Biochemist: The target is a nuclear transport factor 2 family protein from Nocardioides.

Target sequence: MSRSAALRPALSDLVHRYAALGDLRRPAQLAALFTATGELVVPTPPDRLEAHRVLTGPRQIGDHLAVLEELSLTVHQIVGEVYDVPAAGGAPTTATGRVACIANHLTGERNLVWHLHYDDRYVREGGRWLIARRELHIDFIETRQVRRHR

Starting binder: MSIKEEFRAAVKAKDDERIKELIEIALKDPEEREELKHLVQAYFFRIYDNPSLLDYVRKFQRSV

Predicted structure:
């Protein structure tokens, strides 16, 4: 088994765990997926759709993600995952990922949809893979009418 | 009633003028701004297609 193939399940689990914890409205657990000095880099739509505003550490990241608790429903669909693991003689401690996501934010009868990708850097610390940096880039935004959501 | 409770009520009632008023109050008062920050950020998703309200929300988002 290649080293890339051996690590893919752990990296994919981390990526899917981020999405699931967001949809479960667990911002503290979501922030805990980052290293202590980890960075979440966010857009400010509609003005800037690229990642540009840096949030560092679990407090800033968790505070930012707490907005999810005020939304009635979110559904983050992971629709593409590509991971790169450097060739090395020992067990790898770093990796990168490009993750495509469709993020649904439901309010009343509307769904504001972010078609986005993450540019990720991962590190292994204490036997765990964690996010060292996650850049959220919105590729485009659409609004959909939905039927009777609370 | 806290400013959070007032904001939630104004959103439920679709009282746009009250929403704008509460945002302006919070812009002038750091404690009220901290109280409202997540509610206003979540409200952004509800009004993305409403240019008038969006301007108030963006002004607030830049202040936090």
């Amino acid at each position: 088994m290649s080293r890339s193939a051996a690590l893919r399940p752990a990296l994919s689990d981390l990526v899917h765990r981020y999405a699931a914890l967001g949809d479960l409205r667990r911002p503290a657990q979501l922030a805990a997926l980052f290293t202590a000095t980890g960075e979440l880099v966010v857009p400010t739509p509609p003005d800037r759709l690229e990642a540009h505003r840096v949030l560092t550490g679990p407090r800033q990241i968790g505070d930012h993600l707490a907005v999810l608790e005020e939304l009635s429903l979110t559904v983050h669909q992971i629709v593409g995952e590509v991971y790169d693991v450097p060739a090395a003689g020992g067990a790898p401690t770093t990796a990168t990922g490009r993750v495509a996501c469709i993020a649904n934010h439901l309010t009343g009868e509307r769904n504001l949809v972010w078609h986005l990708h993450y540019d990720d850097r991962y590190v292994r610390e204490g036997g765990r893979w964690l996010i060292a940096r996650r850049e959220l880039h919105i590729d485009f935004i659409e609004t959909r009418q939905v039927r009777r959501h609370r | 009633m806290s400013i959070k409770e007032e904001f939630r009520a104004a959103v439920k009632a679709k009282d746009d003028e009250r929403i704008k008023e509460l945002i302006e109050i919070a812009l002038k008062d750091p404690e009220e701004r901290e109280e409202l920050k997540h509610l206003v950020q979540a409200y952004f998703f509800r009004i993305y297609d409403n240019p008038s309200l969006l301007d108030y929300v963006r002004k607030f988002q830049r202040s936090v």

Structural biologist: All structures and outcomes here are computed, and none has been confirmed by experiment.

Biochemist: True or false: L39R+A42N+F44M+Y48I would boost predicted affinity.

Structural biologist: False; it drops sharply, leaving no reliable pose. In the starting binder, L39 and A42 lie against target E70, F44 against target P45 and P46, and Y48 against target P46, L112 and I141. Any of the four substitutions could be responsible.

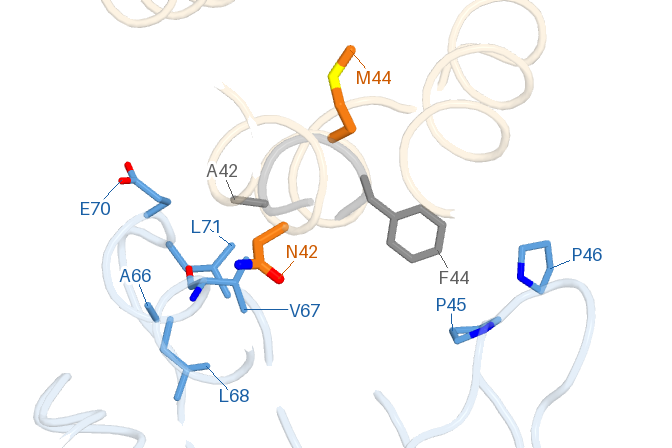
A42N and F44M overlaid on the earlier pose near target P45, P46, E70 and L71, with old side chains gray, new ones orange and target residues blue. Here and below, any dashes link polar atoms that lie close in one sampled model; the text follows the consensus of the predictions, so the two can differ.

Biochemist: Is the binder predicted to bind better with H38K?

Structural biologist: No, much worse, and its placement becomes uncertain. H38, in binder helix 3, hydrogen-bonds to the backbone of target D63 and rests on A66 and V67. In this background, lysine apparently cannot make up for the ring.

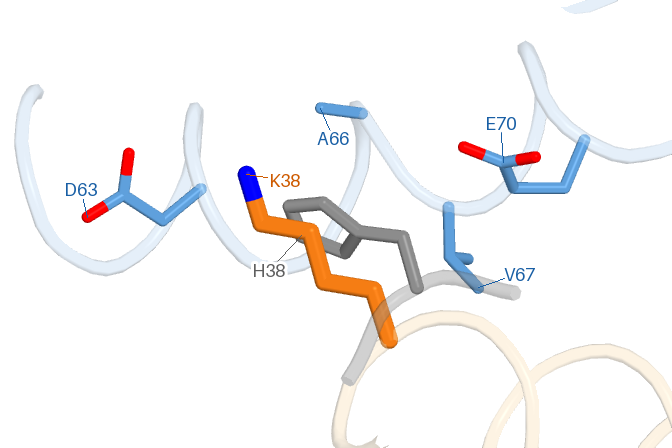
H38K beside target D63, A66, V67 and E70.

Biochemist: Is Q41H+R46E+I47T bad news for modelled binding?

Structural biologist: Neither good nor bad, so the start remains the current lead. H41 settles against target V67, which glutamine only grazed. Binder position 46 still touches target T107 despite the charge reversal, and 47 has no steady contact either way.

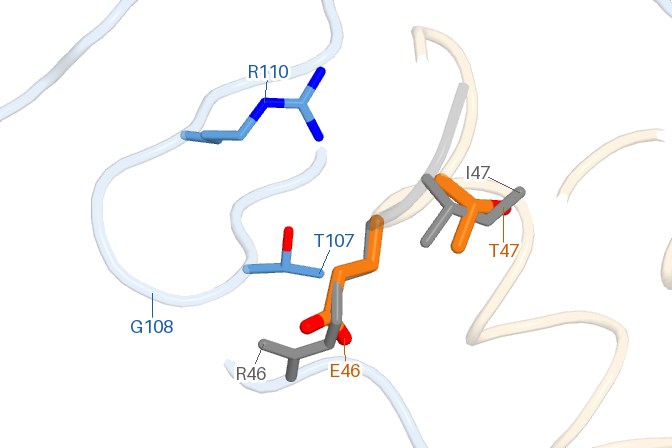
R46E and I47T near target T107, G108 and R110.

Biochemist: Say whether A42F raises predicted binding.

Structural biologist: It doesn't; it lowers it, and no dependable pose emerges. Binder A42 sits against target E70 and L71, probably with too little room for a phenyl ring.

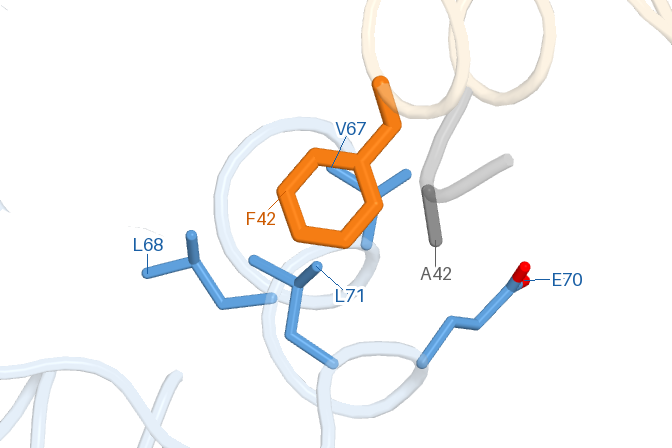
A42F beside target V67, E70 and L71.

Biochemist: Predict the consequence of R8E+F44Y+R58E+R62Q for target engagement.

Structural biologist: Probably much weaker engagement, with no trustworthy pose. Binder R8 pairs with target E70, and binder R58 and R62 with target D47. The mutant removes all three arginines and puts acids where two were, which may repel, though F44Y could contribute too.

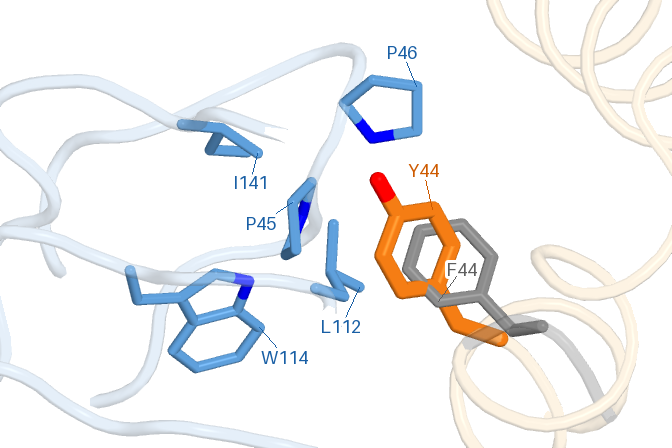
F44Y near target P45, P46 and W114.

Biochemist: True or false: F45K would boost computed affinity.

Structural biologist: False; it falls steeply, and the pose is unresolved. F45, in binder helix 3, nestles among target L71, H105, L112 and W114. This largely hydrophobic patch presumably suits an aromatic ring far better than a charge.

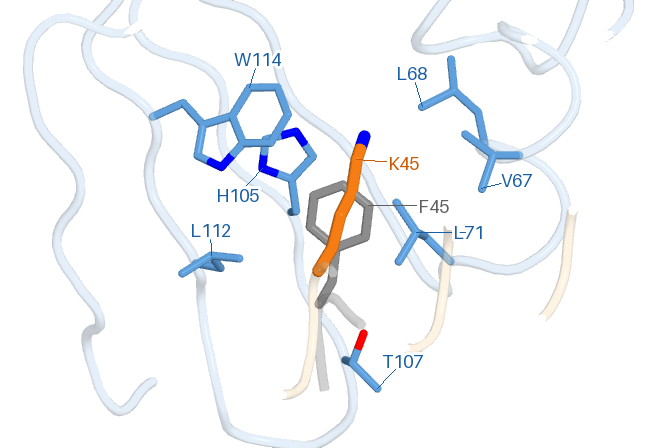
F45K among target L71, H105, L112 and W114.

Biochemist: Does the modelled binder bind better with R8K+Q41E+F44Y?

Structural biologist: No, worse, without a clear pose. Lysine keeps the charge that binder R8 offers target E70, but changes its reach. E41 brings an acid near target V67, and Y44 adds a hydroxyl to the ring facing the target's prolines. Their effects cannot be separated.

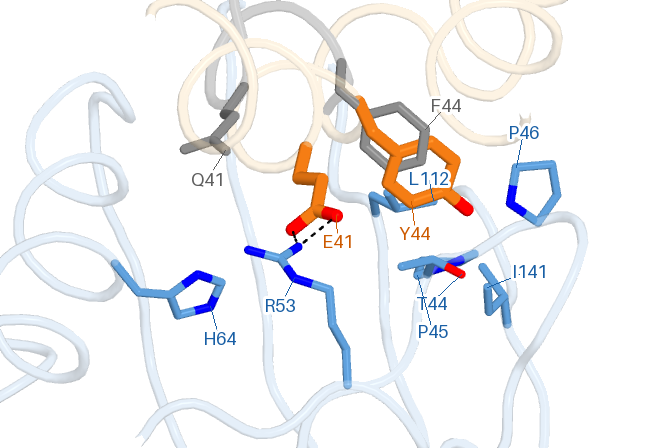
F44Y and Q41E near target T44, P45, P46 and H64.

Biochemist: Is K37S+L39I+R62Y bad news for predicted binding?

Structural biologist: Yes, it's bad news, and the placement is doubtful. The binder gives up the residues that form salt bridges to target D63 and D47, and alters the one resting on target E70. No single substitution can be blamed.

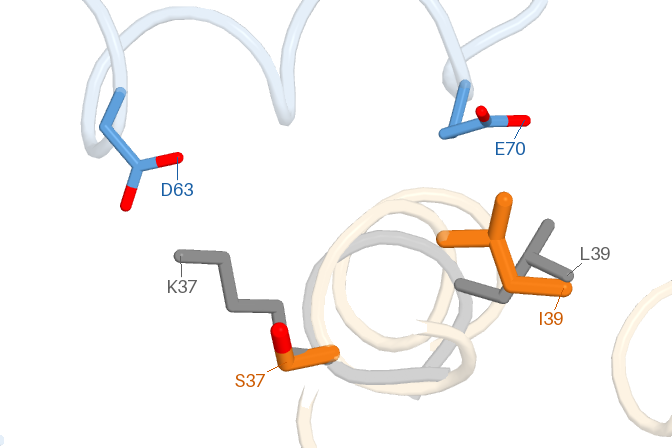
L39I and K37S overlaid on the earlier pose by target D63 and E70.

Biochemist: Say whether L39D raises computed binding.

Structural biologist: It doesn't; it lowers it, with no convincing pose. Binder L39 leans on target E70, so an aspartate there plausibly suffers like-charge repulsion.

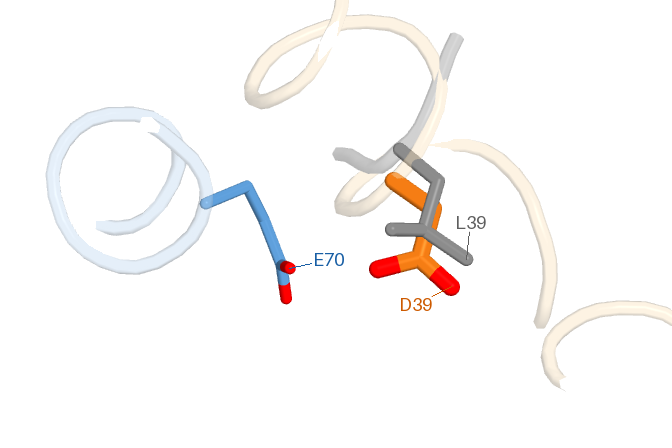
L39D overlaid on the earlier pose by target E70.

Biochemist: Predict the consequence of Q41M for engagement.

Structural biologist: Probably much stronger engagement, and this mutant becomes the current lead. Methionine may suit the nonpolar target V67 better, but it only brushes that residue, as glutamine did, so the contacts don't explain the gain.

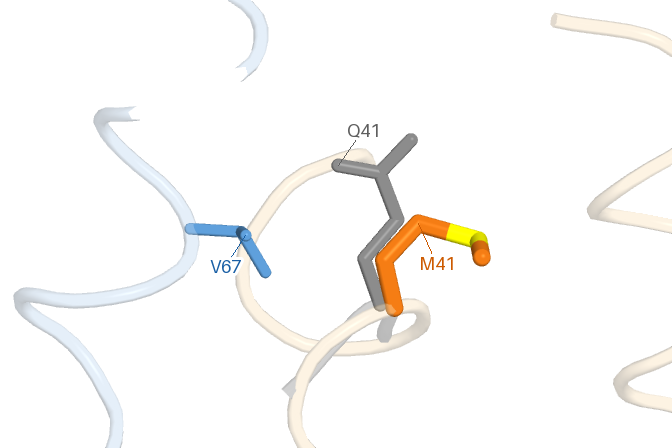
Q41M beside target V67.

Biochemist: True or false: adding R8Q+A42K+R46E would boost predicted affinity.

Structural biologist: False; it plunges, and no firm pose remains. Q8 cannot form a salt bridge with target E70, and K42 puts a long chain where alanine fitted against that residue. R46E was tolerated in an earlier combination, so the other two are likelier suspects.

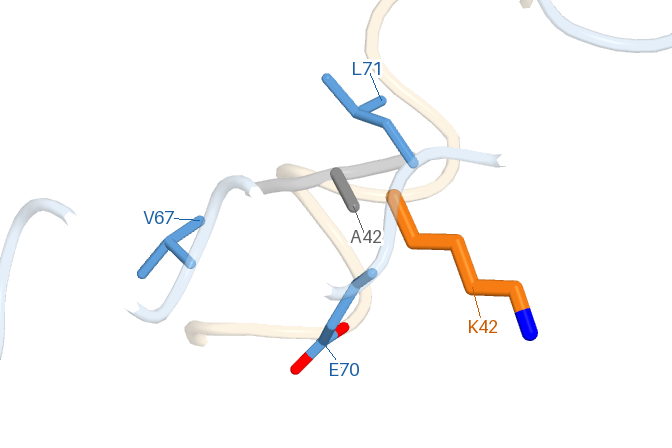
A42K beside target V67, E70 and L71.

Biochemist: Is binding predicted to improve with H38K+R58L+Q61R?

Structural biologist: Yes, it improves, making this the current lead. K38 trades histidine's hydrogen bonds to target D63 for a salt bridge with E69, and lies along A66 and E70. In binder helix 4, L58 keeps contact with target P46 but loses the bridge to D47. R61 hydrogen-bonds to the backbone of target T44 as well as P45, while glutamine's bond to target R53 goes.

Elsewhere, M41 now rests on target V67, binder F44 leaves target P46, and target D63 loses both its bridge to binder K37 and its unfavorable neighbor, binder E34. H38K alone did badly in the starting binder, so its effect seems to depend on context.

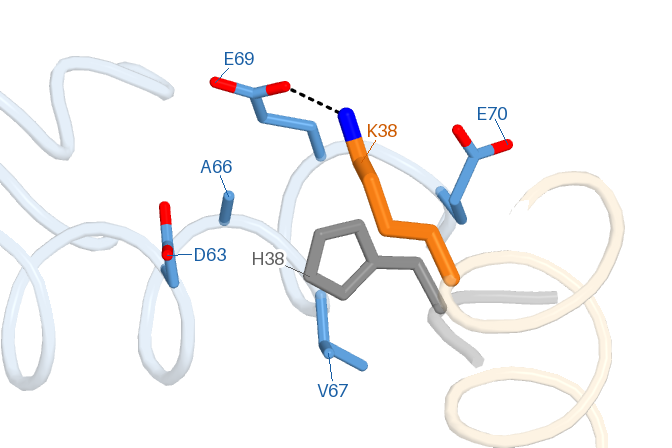
H38K among target D63, A66, E69 and E70.

Biochemist: Is A26G+K37Y+L39P+I47V bad news for modelled binding?

Structural biologist: No, it's good news, and all four enter the current lead. Y37 reaches target V67, where lysine had no steady contact, and P39 keeps leucine's contact with target E70. Binder position 26 stays off the interface, and 47 still just skims target R110. The tyrosine's added packing is a plausible cause, but it isn't isolated.

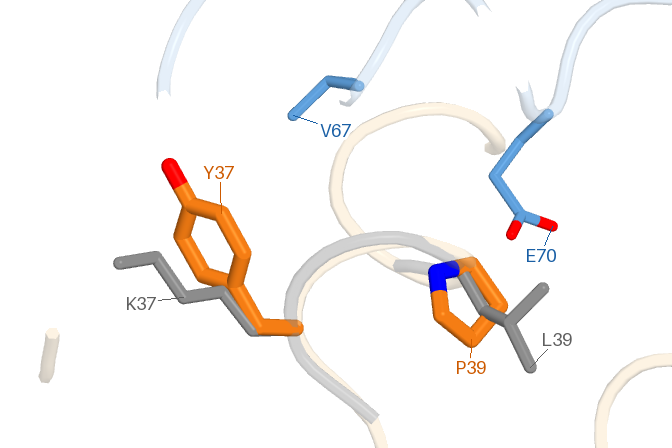
L39P and K37Y beside target V67 and E70.

Biochemist: Say whether R61L raises predicted binding.

Structural biologist: It doesn't; it lowers it greatly, and the pose becomes unreliable. Binder R61 lies on target T44 and hydrogen-bonds to the P45 backbone. Leucine's side chain cannot make that bond, which likely matters.

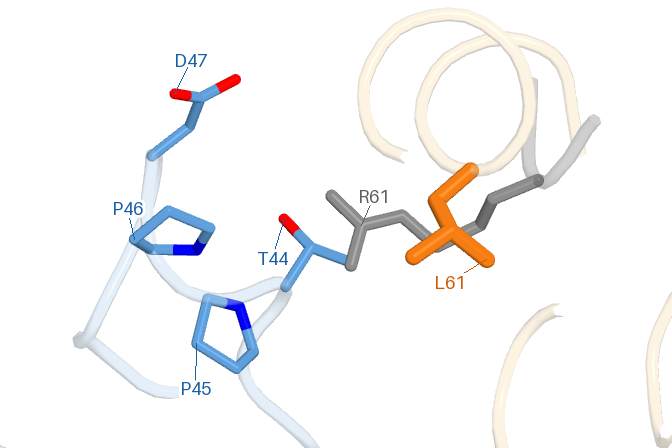
R61L near target T44, P45, P46 and D47.

Biochemist: Predict the consequence of K12Y+F45R+Y48A+L58Y for engagement.

Structural biologist: Probably far weaker engagement, with no settled pose. Binder K12 has no steady contact, and L58 touches target P46. The likelier damage is losing two binder rings: F45 from the patch around target W114, and Y48 from target P45, P46, L112 and I141.

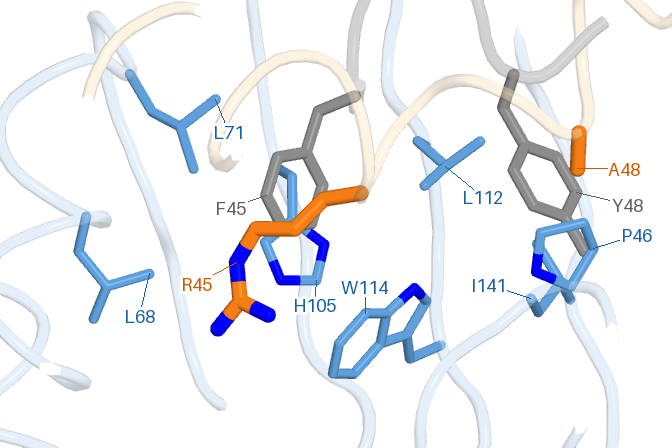
F45R and Y48A near target P46, L71, L112, W114 and I141.

Biochemist: True or false: F45R+D49N+L54E would boost computed affinity.

Structural biologist: False; it drops heavily, leaving the placement uncertain. Binder position 45 again takes a charge. N49 cannot keep aspartate's salt bridge to target R110, and E54 puts an acid where leucine met target P46. Each could hurt.

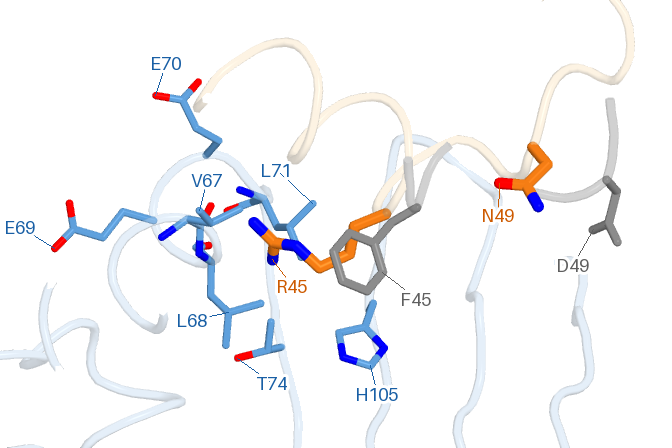
F45R and D49N overlaid on the earlier pose near target L68, L71 and H105.

Biochemist: Is the binder predicted to bind better with Y48Q?

Structural biologist: No, much worse. Y48, in a binder loop, spans target P45, P46, L112 and I141, whereas glutamine touches only L112. Neighboring D49 also loses its hydrogen bond to target T143, suggesting that the ring both covers hydrophobic surface and steadies the loop.

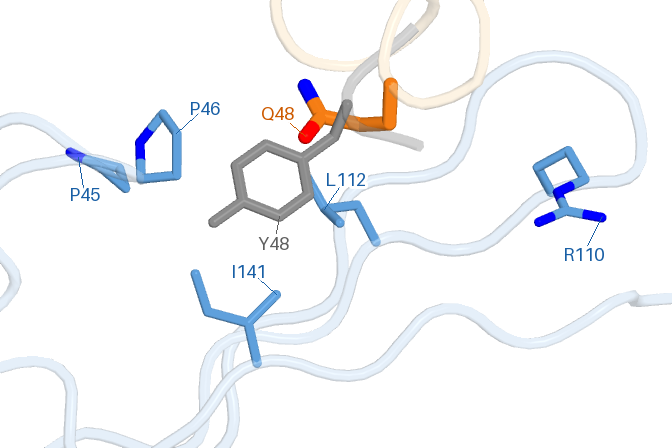
Y48Q among target P45, P46, L112 and I141.

Biochemist: Which design comes out best overall?

Structural biologist: The one carrying A26G+K37Y+H38K+L39P+Q41M+I47V+R58L+Q61R. Its modelled interface is confident, and it is predicted to bind far better than the start.

Final binder: MSIKEEFRAAVKAKDDERIKELIEIGLKDPEEREELYKPVMAYFFRVYDNPSLLDYVLKFRRSV

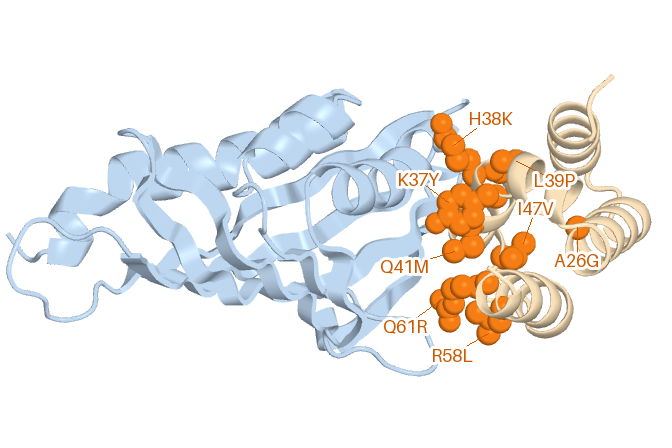
The final complex, with the target pale blue, the binder pale orange and side chains that differ from the start as orange spheres.

Biochemist: What does this target want from a binder?

Structural biologist: The predictions favor two aromatic anchors: F45 against target L68, L71, H105, L112 and W114, and Y48 between the target's prolines and its L112 and I141. Along the target helix, they favor methionine at 41 by V67 and a small residue at 42 by E70. At 61, they favor a hydrogen-bond donor such as arginine for the target's P45 backbone.

Other features have support only from combined substitutions. These are binder F44, L54 and L58 on the prolines, Y37 on target V67, P39 on target E70, and salt bridges from binder R8, K38 and D49 to target E70, E69 and R110, respectively.

The predictions argue against a positive charge at 45, losing the ring at 48, bulk at 42, an acid at 39 and leucine at 61. They also caution against assuming that lysine at 38 works without its accompanying substitutions.